The surface this nanobody covered on its target, a Bacillus DUF3775 domain-containing protein, was mostly helical, with exposed hydrophobic patches, several glutamates and an adjoining serine-rich loop. All structures and effects on binding described here were computed, not measured.

Target: MLGEMNVILKGVIKLARDRRLFYEQLDKGDSGSSPQDIIDFSKSPEGQELAKKEELLENYLKELDFDTVKNIQTIMYLGRDKDYNKEDTPEEIYRKEREYFDSQGWNSQDIEINKIVEKAPLDKYLEDGLEILKITTLK

Starting nanobody: QLQLVESGGGLVQAGGSMRLSCAASGTITTYFLGWHRQAPGKQRELVAKIIWEITNADDSVKGRFTISRDNTKNTVYLQMNSLKVEDTAVYYCAALSLRDEGVLYWGQGTQVTVSS

Numbering runs sequentially along each chain, with no antibody scheme. In the starting model, the binder's CDR2 lay against target Tyr23 and Glu118 to Ala120, while CDR3 stretched from target Pro35 to Glu58. Each round was built on the best design so far, the reference, and compared with it.

In round 1, with Glu101Pro, the binder was predicted to bind far more tightly. The CDR3 glutamate had only grazed target Lys43, whereas proline rested against both Ser42 and Lys43, and binder Leu98 gained a backbone hydrogen bond to target Gln48. Proline restricts the backbone and may have steadied a loop shape that suited this helix. The variant became the reference.

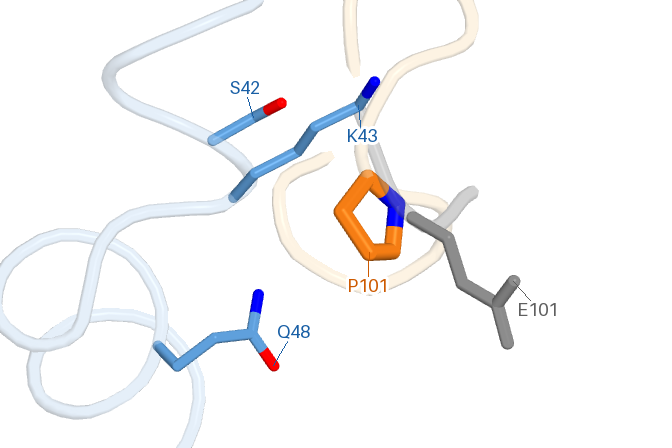
Glu101Pro beside target Ser42, Lys43 and Gln48, with the old side chain gray, the new one orange and target residues blue. Here and below, any dashes link polar atoms that lie close in one sampled model; the text goes by what most predictions agree on, which may be fewer bonds.

In round 2, Trp52Arg/Glu53Lys/Leu104Met made predicted binding far worse, and the complex could not be modelled reliably. In the reference, binder Trp52 had nestled among target Arg19, Tyr23, Leu50 and Ala120, binder Glu53 had paired with target Lys119, and binder Leu104 had covered target Pro35 and Ile39. New positive charges near Arg19 and Lys119 were plausibly unwelcome, but no single change could be blamed.

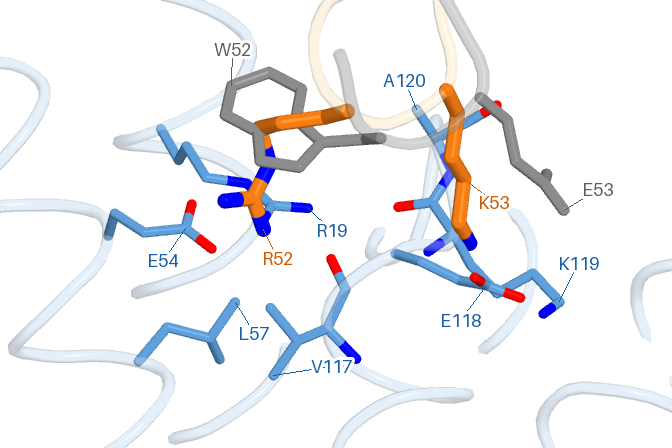
Trp52Arg/Glu53Lys laid onto the earlier pose, near target Arg19, Glu54, Glu118 and Lys119.

When Glu53Met was introduced in round 3, the modelled complex was far weaker. This CDR2 residue kept its backbone hydrogen bond to target Glu118 but lost both its salt bridge and its packing with target Lys119. Leaning on Glu118 with a neutral side chain apparently did not compensate.

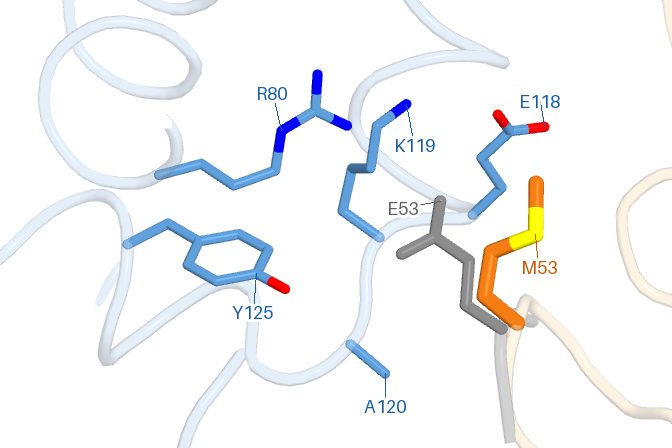
Glu53Met with target Glu118, Lys119 and Ala120.

For the Glu53Asp variant in round 4, the interface was predicted to bind about the same, so the reference stood. Aspartate kept the backbone bond to target Glu118 and still lay against Lys119, though without a salt bridge. Set beside methionine, this suggested that a negative charge near the lysine mattered more than a precise ion pair.

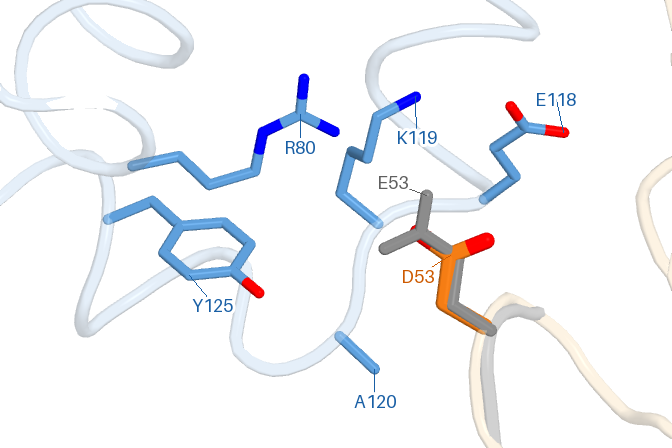
Glu53Asp with target Arg80, Glu118 and Lys119.

In round 5, with Arg99Tyr/Pro101Tyr/Leu104Pro, the binder was expected to bind far less tightly, and no dependable placement emerged. These CDR3 changes removed the arginine paired with target Glu58, the proline against target Ser42 and Lys43, and the leucine over target Pro35 and Ile39. Any of those losses could have contributed.

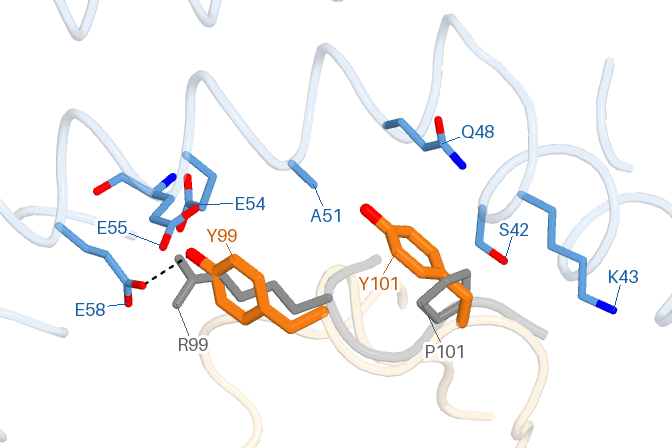
Arg99Tyr/Pro101Tyr near target Ser42, Lys43, Glu55 and Glu58.

In round 6, Asn56Thr left predicted binding essentially unchanged and was not kept. Neither side chain at this CDR2 position held a lasting contact with the target, so there was probably little to gain or lose.

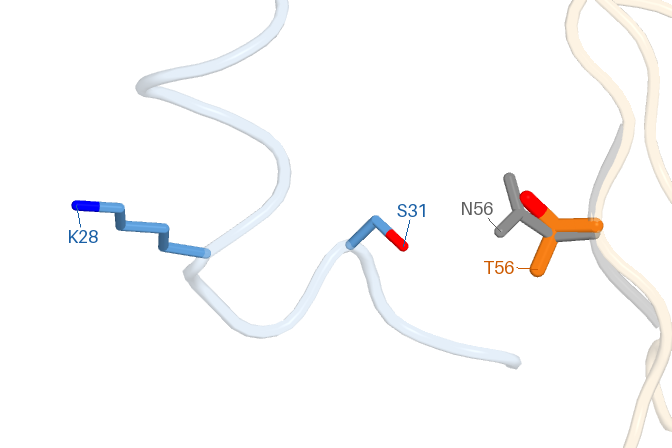
Asn56Thr with target Lys28 and Ser31.

When Leu104Val was introduced in round 7, the computed complex was far weaker. Leucine had spanned target Pro35 and Ile39, but the shorter valine reached only Ile39. The contacts of binder His36 with target Pro35, binder Leu96 with target Ile39 and binder Leu98 with target Gln48 also disappeared. This CDR3 position seemed to need reach as well as hydrophobicity, perhaps to keep its neighbors seated.

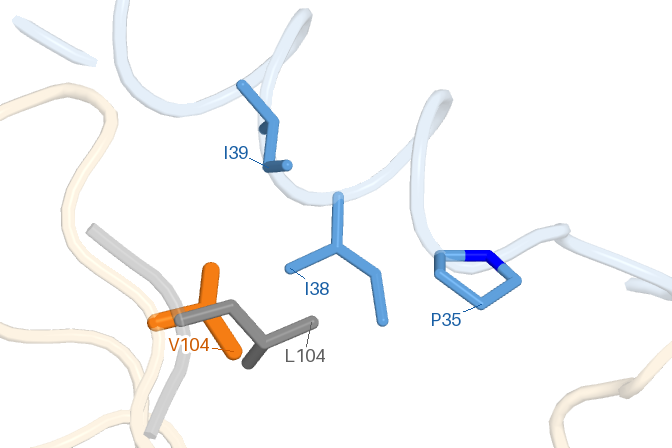
Leu104Val beside target Pro35, Ile38 and Ile39.

For the Ile51Leu variant in round 8, the interface was predicted to bind better, making it the new reference. Both isomers lay against target Tyr23, so that CDR2 contact did not explain the gain. Elsewhere, binder Lys49 gained a salt bridge to target Asp27 and binder Arg44 met target Pro35, while binder Glu53 lost its bridge to target Lys119 but stayed in contact. The different branching may have let the loop settle more favorably.

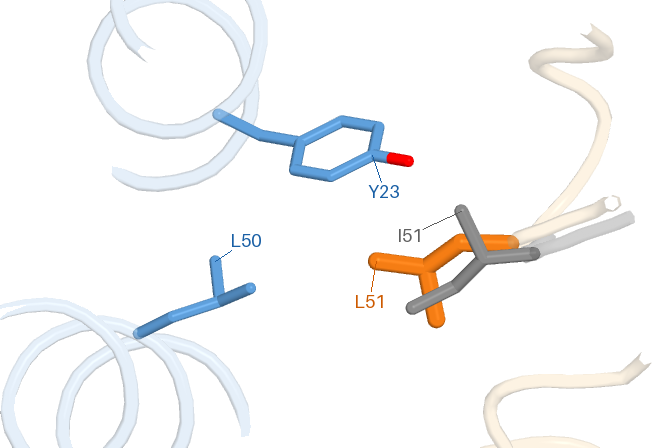
Ile51Leu beside target Tyr23 and Leu50.

In round 9, with Phe32Val/Glu53Lys/Arg99Gly, the binder was predicted to bind far less tightly, and its position became uncertain. It gave up a CDR1 ring against target Tyr23 and Phe41, an acid beside target Lys119 and a salt bridge to target Glu58. The result fitted a preference for acid at binder position 53 without isolating it.

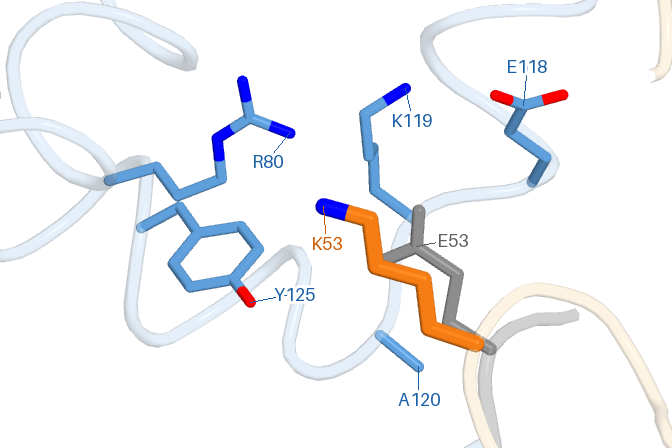
Glu53Lys laid onto the earlier pose, near target Arg80, Glu118 and Lys119.

In round 10, Asn56Ser made no real difference to computed binding, and the reference stayed. By now the binder's asparagine was hydrogen-bonded to target Asp27, which serine only brushed. That bond therefore seemed to contribute little.

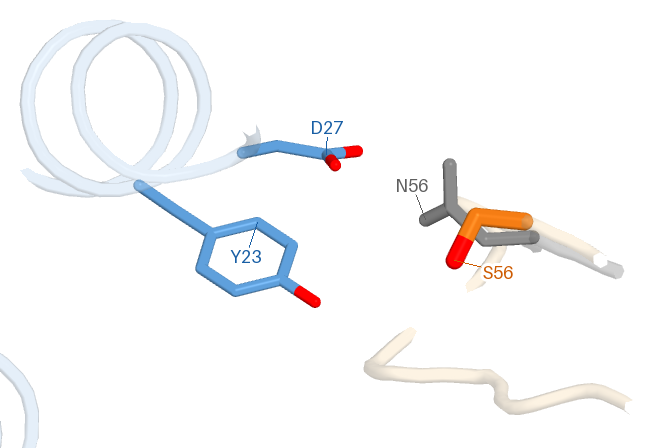
Asn56Ser with target Tyr23 and Asp27.

When Asp100Ile was introduced in round 11, the modelled complex was about as tight as before, and the change was dropped. Although its CDR3 neighbors both engaged the target, neither version of this residue did so consistently, which probably explained the tolerance for such different chemistry.

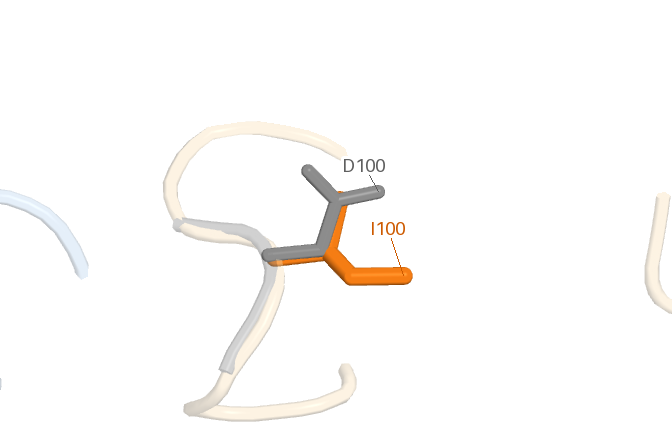
Asp100Ile, with no target residue close enough to be drawn.

For the Asp58Met variant in round 12, the interface was predicted to bind much the same, so aspartate stayed. Its hydrogen bond from CDR2 to the backbone of target Gly32 gave way to a glancing methionine contact with target Asp30, and binder His36 slipped off target Pro35. Neither lost contact appeared essential.

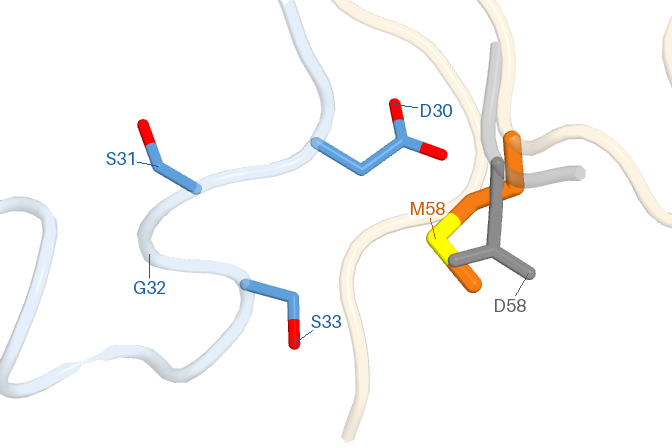
Asp58Met beside target Asp30, Ser31, Gly32 and Ser33.

In round 13, with Asn56Asp/Gly102Tyr/Leu104Gly, the binder was expected to bind less tightly, and it shifted on the target. Binder Asp56 faced the like charge of target Asp27 in place of a hydrogen bond. Binder Tyr102 leaned on target Ala51, replacing glycine's backbone bond to target Ser42, and binder Gly104 left target Pro35 and scarcely reached Ile39. Losing the leucine echoed round 7, but the three effects could not be separated.

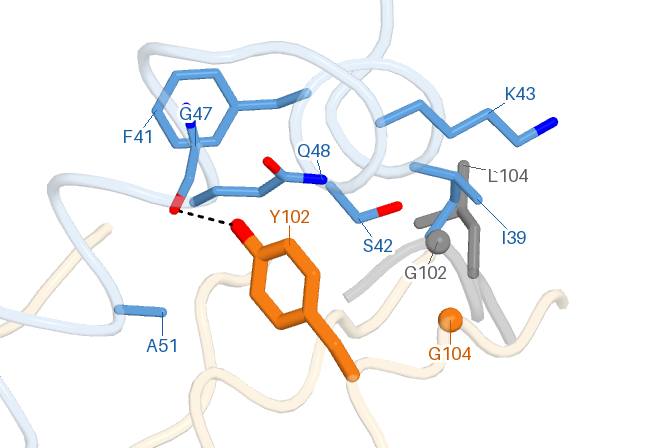
Gly102Tyr/Leu104Gly near target Ile39, Ser42 and Ala51, with the old binder laid onto the new pose.

In round 14, Thr30His/Phe32Leu/Ser97His made predicted binding better, and all three changes entered the reference. In CDR1, threonine had simply rested against target Glu54, whereas histidine lay against both Glu54 and Glu58 and hydrogen-bonded to each. Binder Leu32 traded the ring's packing against target Tyr23 and Phe41 for faint contacts with Tyr23 and Ile38, and binder position 97 had no stable contact before or after. A longer hydrogen-bond donor facing the acids was the likeliest benefit, though it was never tested alone.

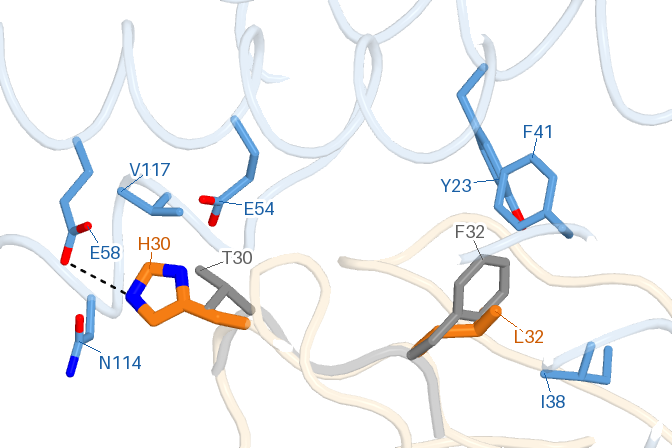
Thr30His/Phe32Leu with target Tyr23, Ile38, Phe41, Glu54 and Glu58.

When Thr27Val was introduced in round 15, the computed complex was about equally tight, and the reference held. Both of these similarly sized CDR1 side chains only skimmed target Asn114, so the hydroxyl apparently added little.

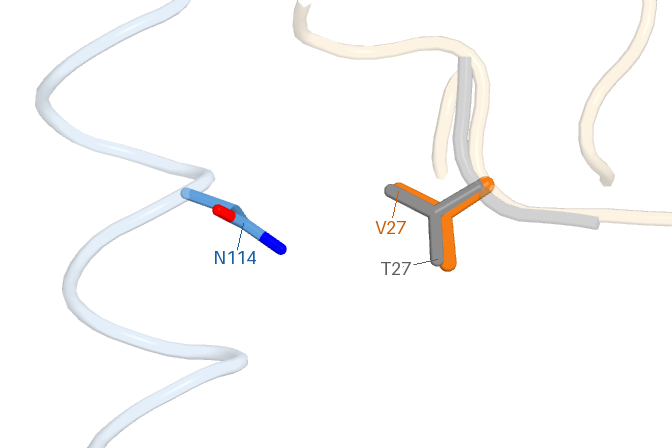
Thr27Val beside target Asn114.

For the Leu32Val/Arg99Pro/Pro101Asn variant in round 16, the interface was predicted to bind far worse. Binder Arg99 had formed salt bridges with target Glu54 and Glu58, while proline merely grazed target Ala51. Binder Asn101 kept only a trace of contact with target Ser42, and binder Val32 had no steady partner. The CDR3 losses looked the more probable cause, although the changes came together.

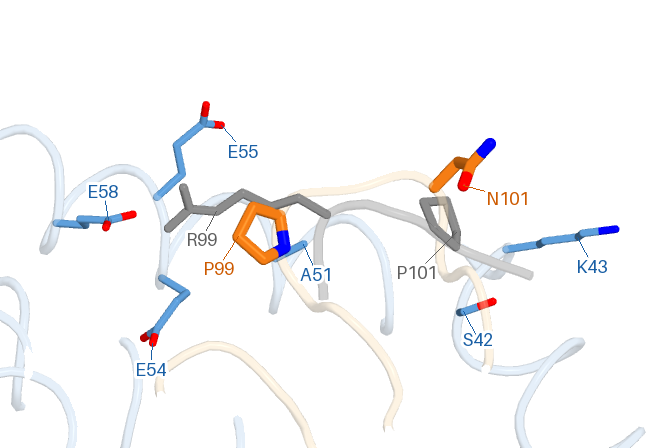
Arg99Pro/Pro101Asn near target Ser42, Lys43, Ala51, Glu54 and Glu58.

The best design overall came from round 14 and carried Thr30His/Phe32Leu/Ile51Leu/Ser97His/Glu101Pro. It was predicted to bind far better than the start, with a confidently modelled interface.

Final nanobody: QLQLVESGGGLVQAGGSMRLSCAASGTITHYLLGWHRQAPGKQRELVAKILWEITNADDSVKGRFTISRDNTKNTVYLQMNSLKVEDTAVYYCAALHLRDPGVLYWGQGTQVTVSS

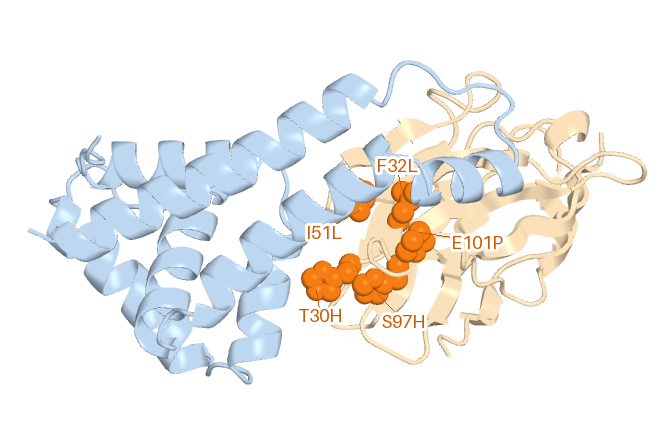
The final complex, with the target pale blue, the binder pale orange and side chains that differ from the start as orange spheres.

Against this target, the predictions most clearly favored a binder with proline at 101 against target Ser42 and Lys43, leucine at 104 spanning target Pro35 and Ile39, either acid at 53 near target Lys119, and leucine at 51 on target Tyr23. Combined changes gave less direct support for binder Trp52 in its broad contact patch, and for binder His30 and Arg99 facing target Glu54 and Glu58. Binder positions 27, 56, 58 and 100 tolerated the single changes tried. The predictions argued against shortening binder Leu104, removing the acid at 53, or making combinations that stripped out Trp52, Arg99 or Pro101.